Side-chain replacements in a nanobody against a MoaD/ThiS family protein

The target is a MoaD/ThiS family protein from Clostridia: MQRVWVKVLFWEVEEELRGGTWLTVPAGATLADLFHVMVGRYPRFAAAVEGNPRLVLAMVDGVVRPDLRYKLAPDVRVVFYPALAGG

The starting nanobody, numbered sequentially along its chain: QVQLQESGGGLVQPGGSLRLSCAASGSLSEFNLLGWYRQTPGNQRELVATIPRLGIPTYADSLKGRFTISRENAENTVYLQMNSLKPEDTAIYYCKYTSYETINDWDIYWGQGTQVTVSS

Computed backbone of the complex, before any changes:
């Protein structure tokens, strides 16, 4: 097991996700694994992503990772957010 | 395309047990979330339990201790073991499959449901 820090931007989600929280996932977990854990654990997050489907983007330690199969190292900081229309 | 087939429902006396199964087939993603929801007439579907491919389950608070979700990844089958059943558990139980593998691959599917009736 390893820990990762997660935060969610823009969507109306649980307060701990908006402020950022540590979650525990198996070693070798990907962004996709983390995302599905969060959908299963956080009902407001699940409702936000399922009820208003937009492209889901993630940053890992401040770097955008467009492929959710990206493997997570311990203690990384992950931010999930919806794709926004460019100006 | 994903197909979900629930089974294992039926009539049971209070205090009894049932085991529900849901087999997922078709064009399945390696990364997915399987879950059980239930619905009574006139109400919205409510969460019972979910389990992602990594096996970390989540349960609705009101159901802790009586229900156990598990999954067999090789067969993409999810189970719900329901113990100490009460008349209040009477509902249609739905299997749900969710996958967000890539930015453009959103898959959300529901089974057709299986009836669980707990007679008083």
């Amino acid at each position: 097991m390893q820990r990762v820090w997660v935060k969610v931007l823009f969507w109306e989600v649980e307060e701990e996700l908006r402020g950022g929280t540590w979650l525990t996932v198996p070693a070798g977990a990907t962004l996709a694994d983390l995302f599905h854990v969060m959908v299963g654990r956080y009902p407001r997050f699940a409702a936000a992503v399922e009820g208003n489907p937009r492209l889901v983007l993630a940053m890992v330690d401040g770097v955008v990772r467009p492929d959710l199969r990206y493997k997570l190292a311990p203690d990384v900081r992950v931010v999930f957010y919806p794709a926004l229309a460019g100006g | 395309q994903v197909q979900l087939q629930e089974s294992g429902g039926g009539l049971v006396q209070p205090g009894g047990s049932l085991r529900l199964s849901c087999a997922a087939s078709g064009s399945l993603s390696e990364f997915n979330l399987l879950g059980w929801y239930r619905q009574t007439p006139g109400n919205q579907r409510e969460l019972v339990a979910t389990i992602p491919r990594l096996g970390i389950p989540t349960y609705a608070d009101s159901l802790k201790g009586r229900f156990t979700i598990s999954r067999e990844n090789a067969e993409n089958t999810v189970y719900l073991q329901m113990n100490s059943l009460k008349p209040e558990d009477t509902a249609i139980y739905y299997c749900k499959y969710t996958s967000y593998e890539t930015i453009n691959d959103w898959d959300i599917y529901w089974g057709q449901g299986t009836q669980v009736t707990v007679s008083s």

All structures and effects on binding here are computed predictions, not measurements.

The first variant carries Arg53Tyr in CDR2 and Tyr100Ser in CDR3. Arg53 forms a salt bridge with target Asp33, while Tyr100 lies against target Phe35 and hydrogen-bonds through its backbone to His36. Grafting these onto the starting template greatly loosens its predicted grip. No reliable pose emerges, plausibly because a charge pair and a large ring go together.

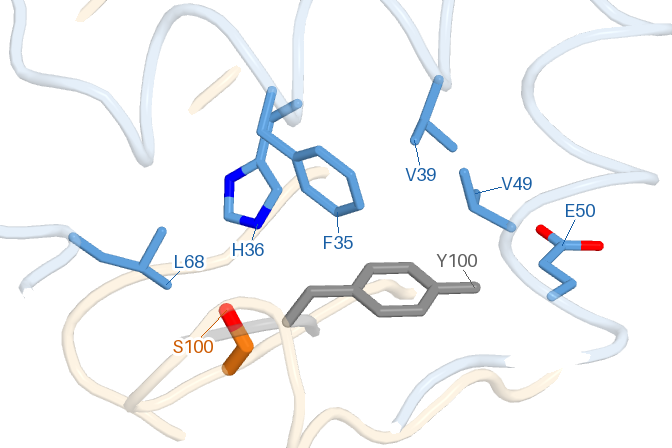
Tyr100Ser, with the old side chain gray, the new one orange, and target residues including Phe35 and His36 blue. These views use one predicted model apiece and draw its polar contacts as dashes; only those that persist from model to model count as bonds in the text.

Next come Ser99Ala, Tyr100Phe, Asp105Tyr and Trp106Tyr, all in CDR3. Ser99 grazes target His36, Tyr100 meets Phe35 and His36, Asp105 has no stable partner, and Trp106 covers target Val49 and Glu50. The takeaway is that predicted binding improves, and this becomes the template. Phe100 nestles among target Ala32, Phe35, His36, Val56 and Leu68, and Tyr105 reaches target Arg54 and Leu55. Tyr106 hydrogen-bonds to target His36, while its backbone and Asn104's pair with target Arg54 and Val56 respectively. Better nonpolar packing and backbone pairing probably outweigh Glu101's lost salt bridge to target Arg69.

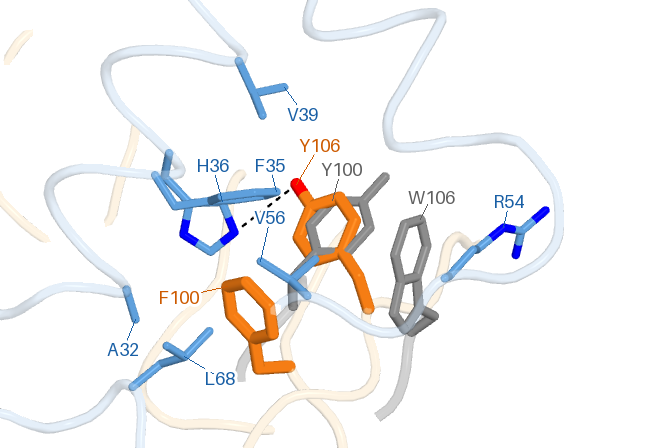
Tyr100Phe and Trp106Tyr with target Phe35, His36, Arg54 and Val56.

Arg53His and Ile108Lys change the partner of target Asp33 and a CDR3 residue resting on target Glu50 and Arg54. With both, the nanobody is expected to bind less tightly. His53 only brushes Asp33, and Lys108 touches Glu50 without forming a salt bridge, so the lost charge pair seems to go uncompensated.

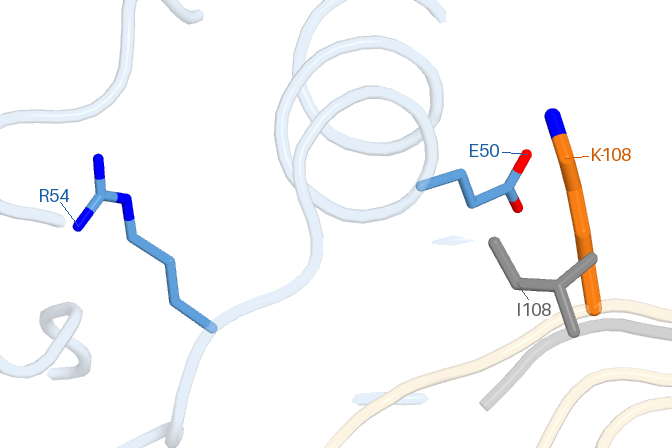
Ile108Lys beside target Glu50 and Arg54.

Lys96Leu and Ile103Thr alter CDR3, where Lys96 pairs with target Glu50 and Ile103 leans on target Asp67. The prediction is for much weaker binding than the template's. The pose becomes uncertain; leucine's inability to balance the glutamate's charge is a possible cause.

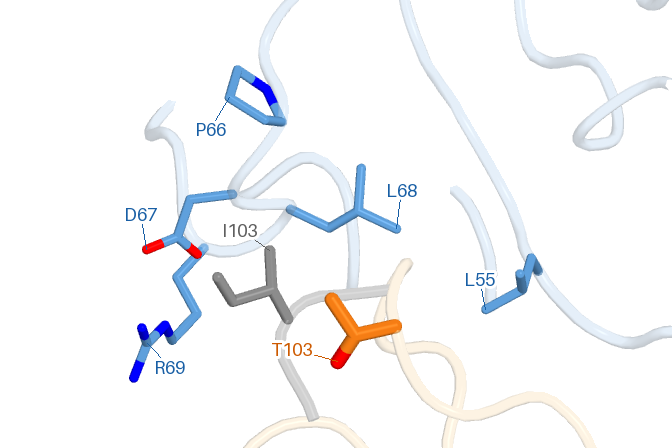
Ile103Thr, overlaid on the template's pose, near target Pro66, Asp67 and Leu68.

Leu33Thr, Ile56Val, Tyr106Thr and Ile108Val span all three loops. Leu33 contacts target His36 and Val39, Ile56 target Met1, Tyr106 target Phe35, His36 and Val49, and Ile108 target Glu50 and Arg54. Modelled binding drops sharply, leaving no dependable pose. Every side chain shrinks, which probably strips away too much packing.

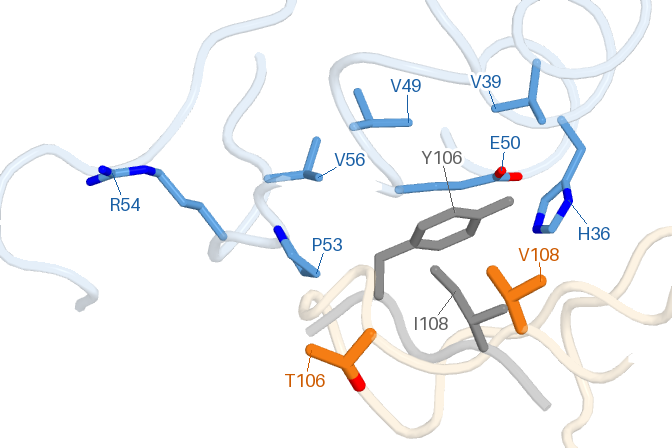
Tyr106Thr and Ile108Val with target His36, Val49, Glu50 and Arg54.

Leu33Lys and Ile56Val revisit the CDR1 contact with target His36 and Val39 and the CDR2 contact with target Met1. Adding them to the template loosens its computed grip severely, and the nanobody cannot be placed with confidence. I suspect the lysine, which puts a charge against the valine on the target's helix.

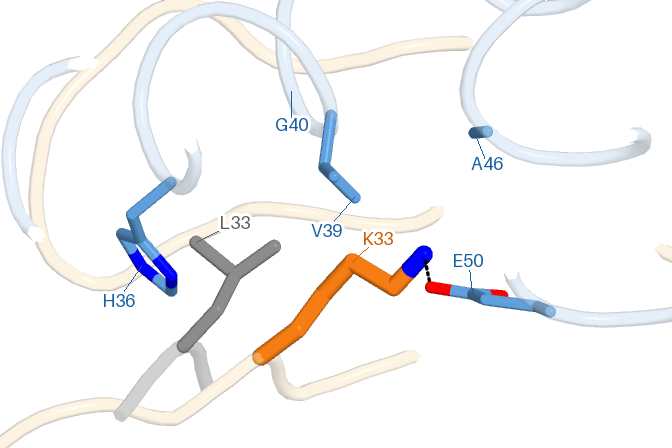
Leu33Lys near target His36, Val39 and Gly40.

In Thr98Ser with Ile108Tyr, the old threonine skims target His36 and Glu50, and the isoleucine rests on Glu50 and Arg54. Here predicted binding improves, and both replacements enter the template. Ser98 stays marginal, whereas Tyr108 keeps the packing and adds a hydrogen bond to Arg54, although Tyr106 loses its own to His36. A ring with a polar tip may suit this charged patch.

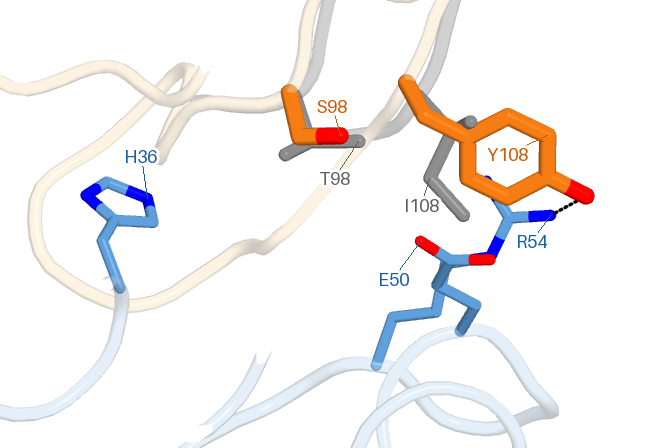
Ile108Tyr and Thr98Ser with target His36, Glu50 and Arg54.

Leu33Tyr, Lys96Arg, Ile103Leu and Tyr105Leu follow. On the target, the old residues meet His36 and Val39, Glu50, Asp67, and Arg54 and Leu55, respectively. This variant is expected to bind far less tightly. Arg96 keeps the salt bridge, but Tyr33 hydrogen-bonds to target Asp33, which loses its pairing with binder Arg53. The bulkier tyrosine may push the nanobody out of register.

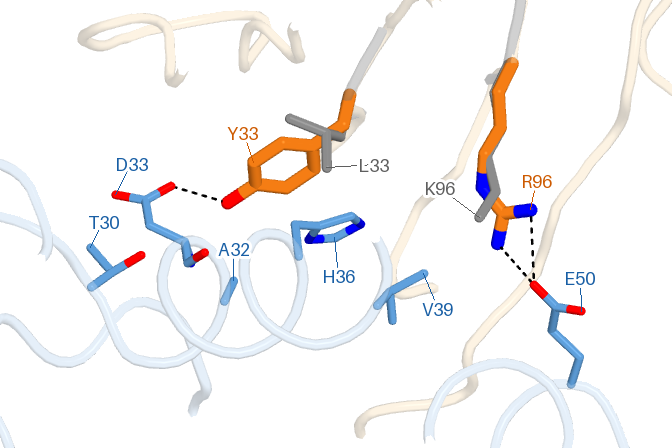
Leu33Tyr and Lys96Arg, with the template overlaid on the new pose, near target Asp33, His36 and Glu50.

Another variant combines Leu33Arg, Thr58Lys, Ser98Arg and Asn104Thr. The first three sites face the target helix from His36 to Arg41, while Asn104 hydrogen-bonds to the backbone of target Val56 and Pro66. The computed verdict is greatly weakened binding, with no trustworthy pose. Crowding long, positive side chains against one helix could be responsible.

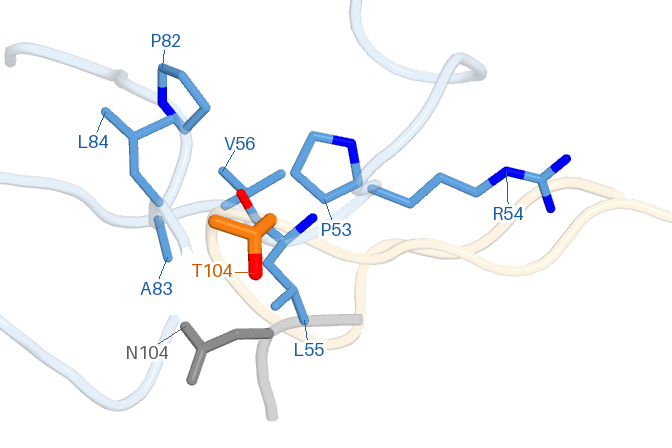
Asn104Thr, overlaid on the template's pose, near target Arg54, Leu55 and Val56.

Phe31Tyr and Asn32Leu in CDR1 arrive with Asn104Phe and Tyr105Trp. Phe31 covers target Thr30, Ala32, Asp33 and Arg69, Asn32 grazes target His36, and the CDR3 pair runs along target Arg54 to Val56. Predicted binding falls steeply. Most contacts survive, but Phe104 cannot make asparagine's side-chain hydrogen bonds, and Asp107 loses a salt bridge to target Arg54. Either loss might contribute.

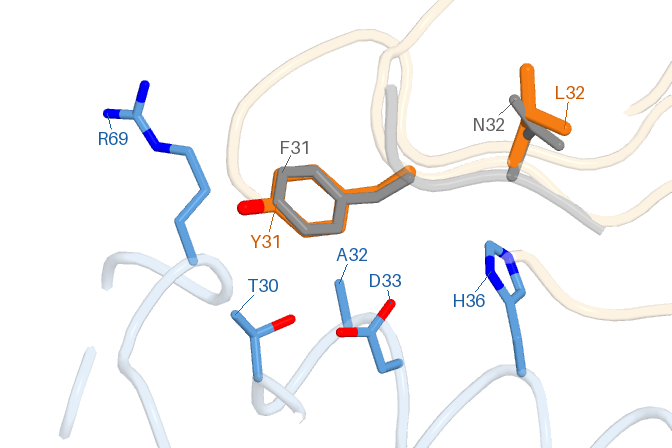
Phe31Tyr and Asn32Leu with target Ala32, Asp33, His36 and Arg69.

Phe31Gln, Phe100Thr, Tyr105Val and Tyr106Lys each replace a ring. Phe31 lies over target Ala32 and its neighbours, Phe100 and Tyr106 share target Phe35 and His36, and Tyr105 meets target Arg54 and Leu55. Putting these into the template greatly loosens its modelled grip. No clear pose remains, presumably because the aromatic packing of CDR3 is largely gone.

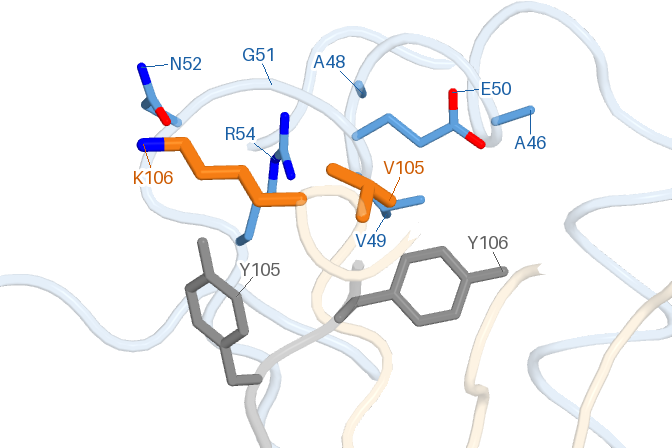
Tyr106Lys and Tyr105Val, overlaid on the template's pose, near target Val49, Glu50 and Arg54.

Phe31Gln returns with Thr58Lys, Ser98His and Ala99Leu. Phe31 covers the patch around target Ala32, Thr58 touches target Gly40 and Arg41, and the other two skim target His36. The upshot is that predicted binding holds about steady, and the template stays. Gln31 retains only Ala32 and Lys58 only Gly40, while His98 and Leu99 remain peripheral. These sites seem tolerant, though a new backbone hydrogen bond from Ile103 to target Leu68 may offset losses.

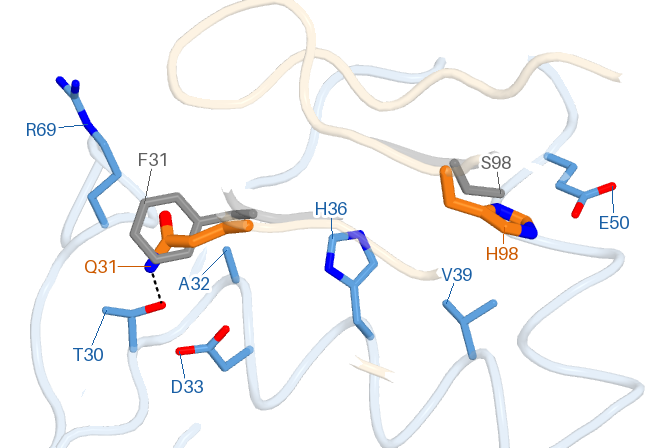
Phe31Gln and Ser98His with target Ala32, His36, Val39 and Glu50.

Ile56Val and Asn104Leu alter a residue now touching target Pro26 and one bonded to target Val56 and Pro66. The nanobody is expected to bind about as tightly, and neither is kept. Val56 just reaches target Arg41. Leu104 preserves the backbone pairing and leans on target Leu57, perhaps trading side-chain hydrogen bonds for nonpolar contact.

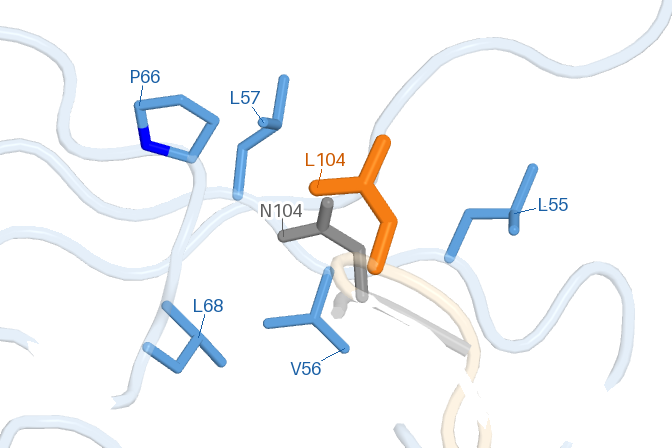
Asn104Leu beside target Val56, Leu57 and Pro66.

Asn32Leu and Ser98Thr change two residues in glancing contact with target His36, the serine also with Glu50. Binding is predicted to be much weaker. Both new side chains still only graze His36, so their contacts explain little, although packing by binder Leu54, Ile56 and Tyr106 thins. Since earlier templates accommodate Thr98, and both variants carrying Leu32 fare badly, the leucine is the likelier cause.

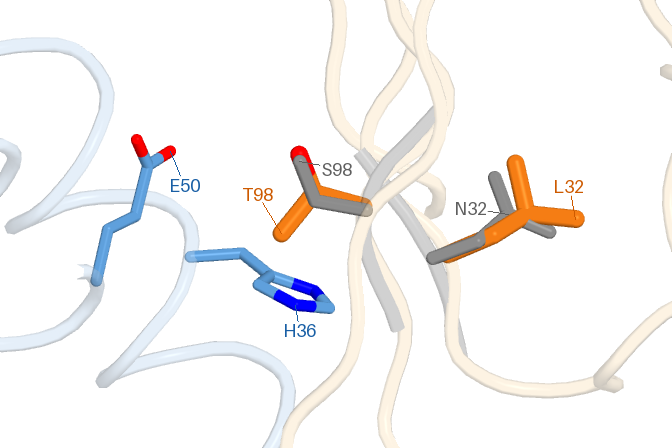
Ser98Thr and Asn32Leu with target His36 and Glu50.

Next are Leu54Lys and Tyr106Glu. Leu54 sits on target Pro26, Ala29 and Asp33, and Tyr106 on target Phe35, His36, Val49 and Glu50. Computed binding drops a long way, without a credible pose. Glutamate probably suits neither the nonpolar surface nor the like charge of Glu50, though the lysine may also cost something.

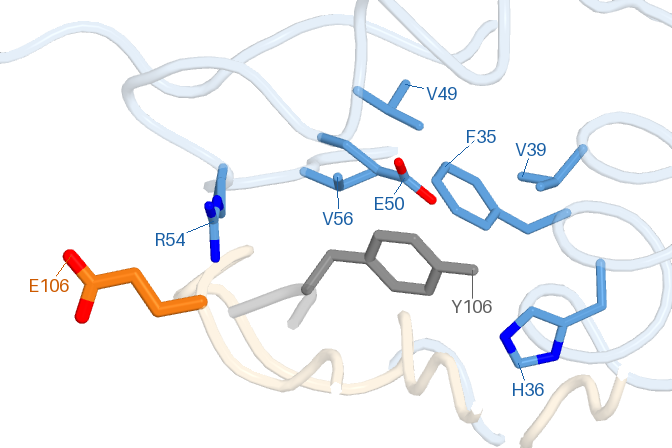
Tyr106Glu, overlaid on the template's pose, near target Phe35, Val49 and Glu50.

Phe31Ile and Pro52Thr replace the ring over target Thr30, Ala32, Asp33 and Arg69 and a CDR2 proline that scarcely reaches target His36 and Val37. Grafting them on improves the predicted grip, and the template takes both. Ile31 touches only Ala32, but Thr52 settles against His36 and Val37, and binder Thr50, Ile56 and Tyr106 gain contacts along the same helix. The pair apparently lets the nanobody sit more snugly.

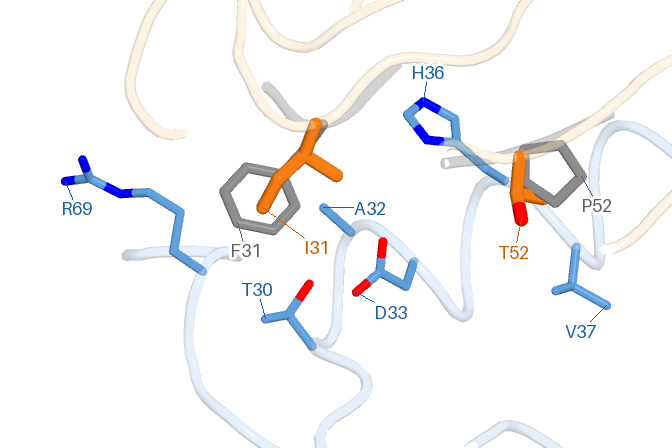
Phe31Ile and Pro52Thr with target Ala32, His36 and Val37.

Arg53Lys, Ile56Leu, Phe100Met and Tyr106Trp affect the salt bridge to target Asp33, the contact with target Pro26 and Val37, and both rings on target Phe35. The result is that predicted binding deteriorates greatly. Leu56 and Trp106 keep most contacts, but Lys53 finds no lasting partner and Met100 loses target Ala32 and Val56. Arginine's reach and phenylalanine's shape probably matter beyond simple charge and hydrophobicity.

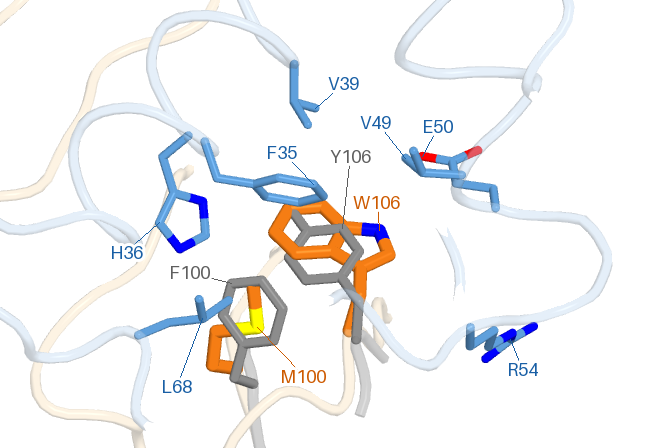
Tyr106Trp and Phe100Met with target Phe35, His36, Val49 and Leu68.

The best design carries Phe31Ile, Pro52Thr, Thr98Ser, Ser99Ala, Tyr100Phe, Asp105Tyr, Trp106Tyr and Ile108Tyr, and is predicted to bind far better than the starting nanobody: QVQLQESGGGLVQPGGSLRLSCAASGSLSEINLLGWYRQTPGNQRELVATITRLGIPTYADSLKGRFTISRENAENTVYLQMNSLKPEDTAIYYCKYSAFETINYYDYYWGQGTQVTVSS

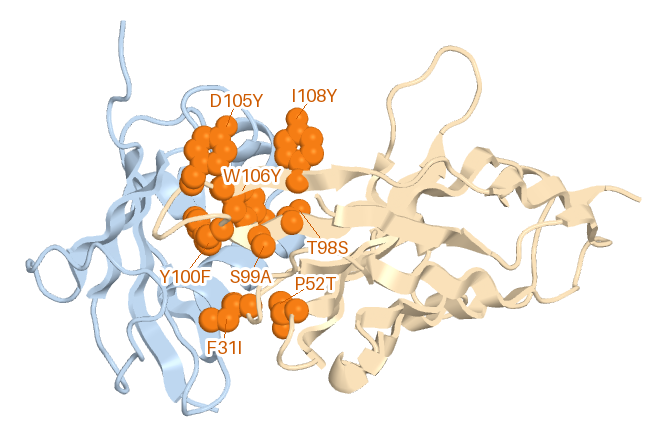
The final complex, with the target pale blue, the nanobody pale orange, and side chains that differ from the start as orange spheres.

Because the replacements come in groups, preferences at single positions remain inferences. The predictions favor an aromatic CDR3: Phe100 in the nonpolar patch of target Phe35, Val56 and Leu68, Tyr106 between target His36 and Val49, and tyrosines at 105 and 108 near target Arg54 and Glu50. They favor keeping the backbone pairing at binder positions 104 and 106, and the salt bridges from Arg53, Lys96 and Asp107 to target Asp33, Glu50 and Arg54 respectively. Around the target's His36 helix, modest binder side chains do best, namely Ile31, Asn32, Leu33, Thr52 and Leu54, while positions 56, 58 and 99 seem more forgiving. The predictions argue against leucine at binder position 32, polar, charged or bulky replacements for Leu33, any of the tested substitutes for Arg53, and removing the rings at 100 and 106.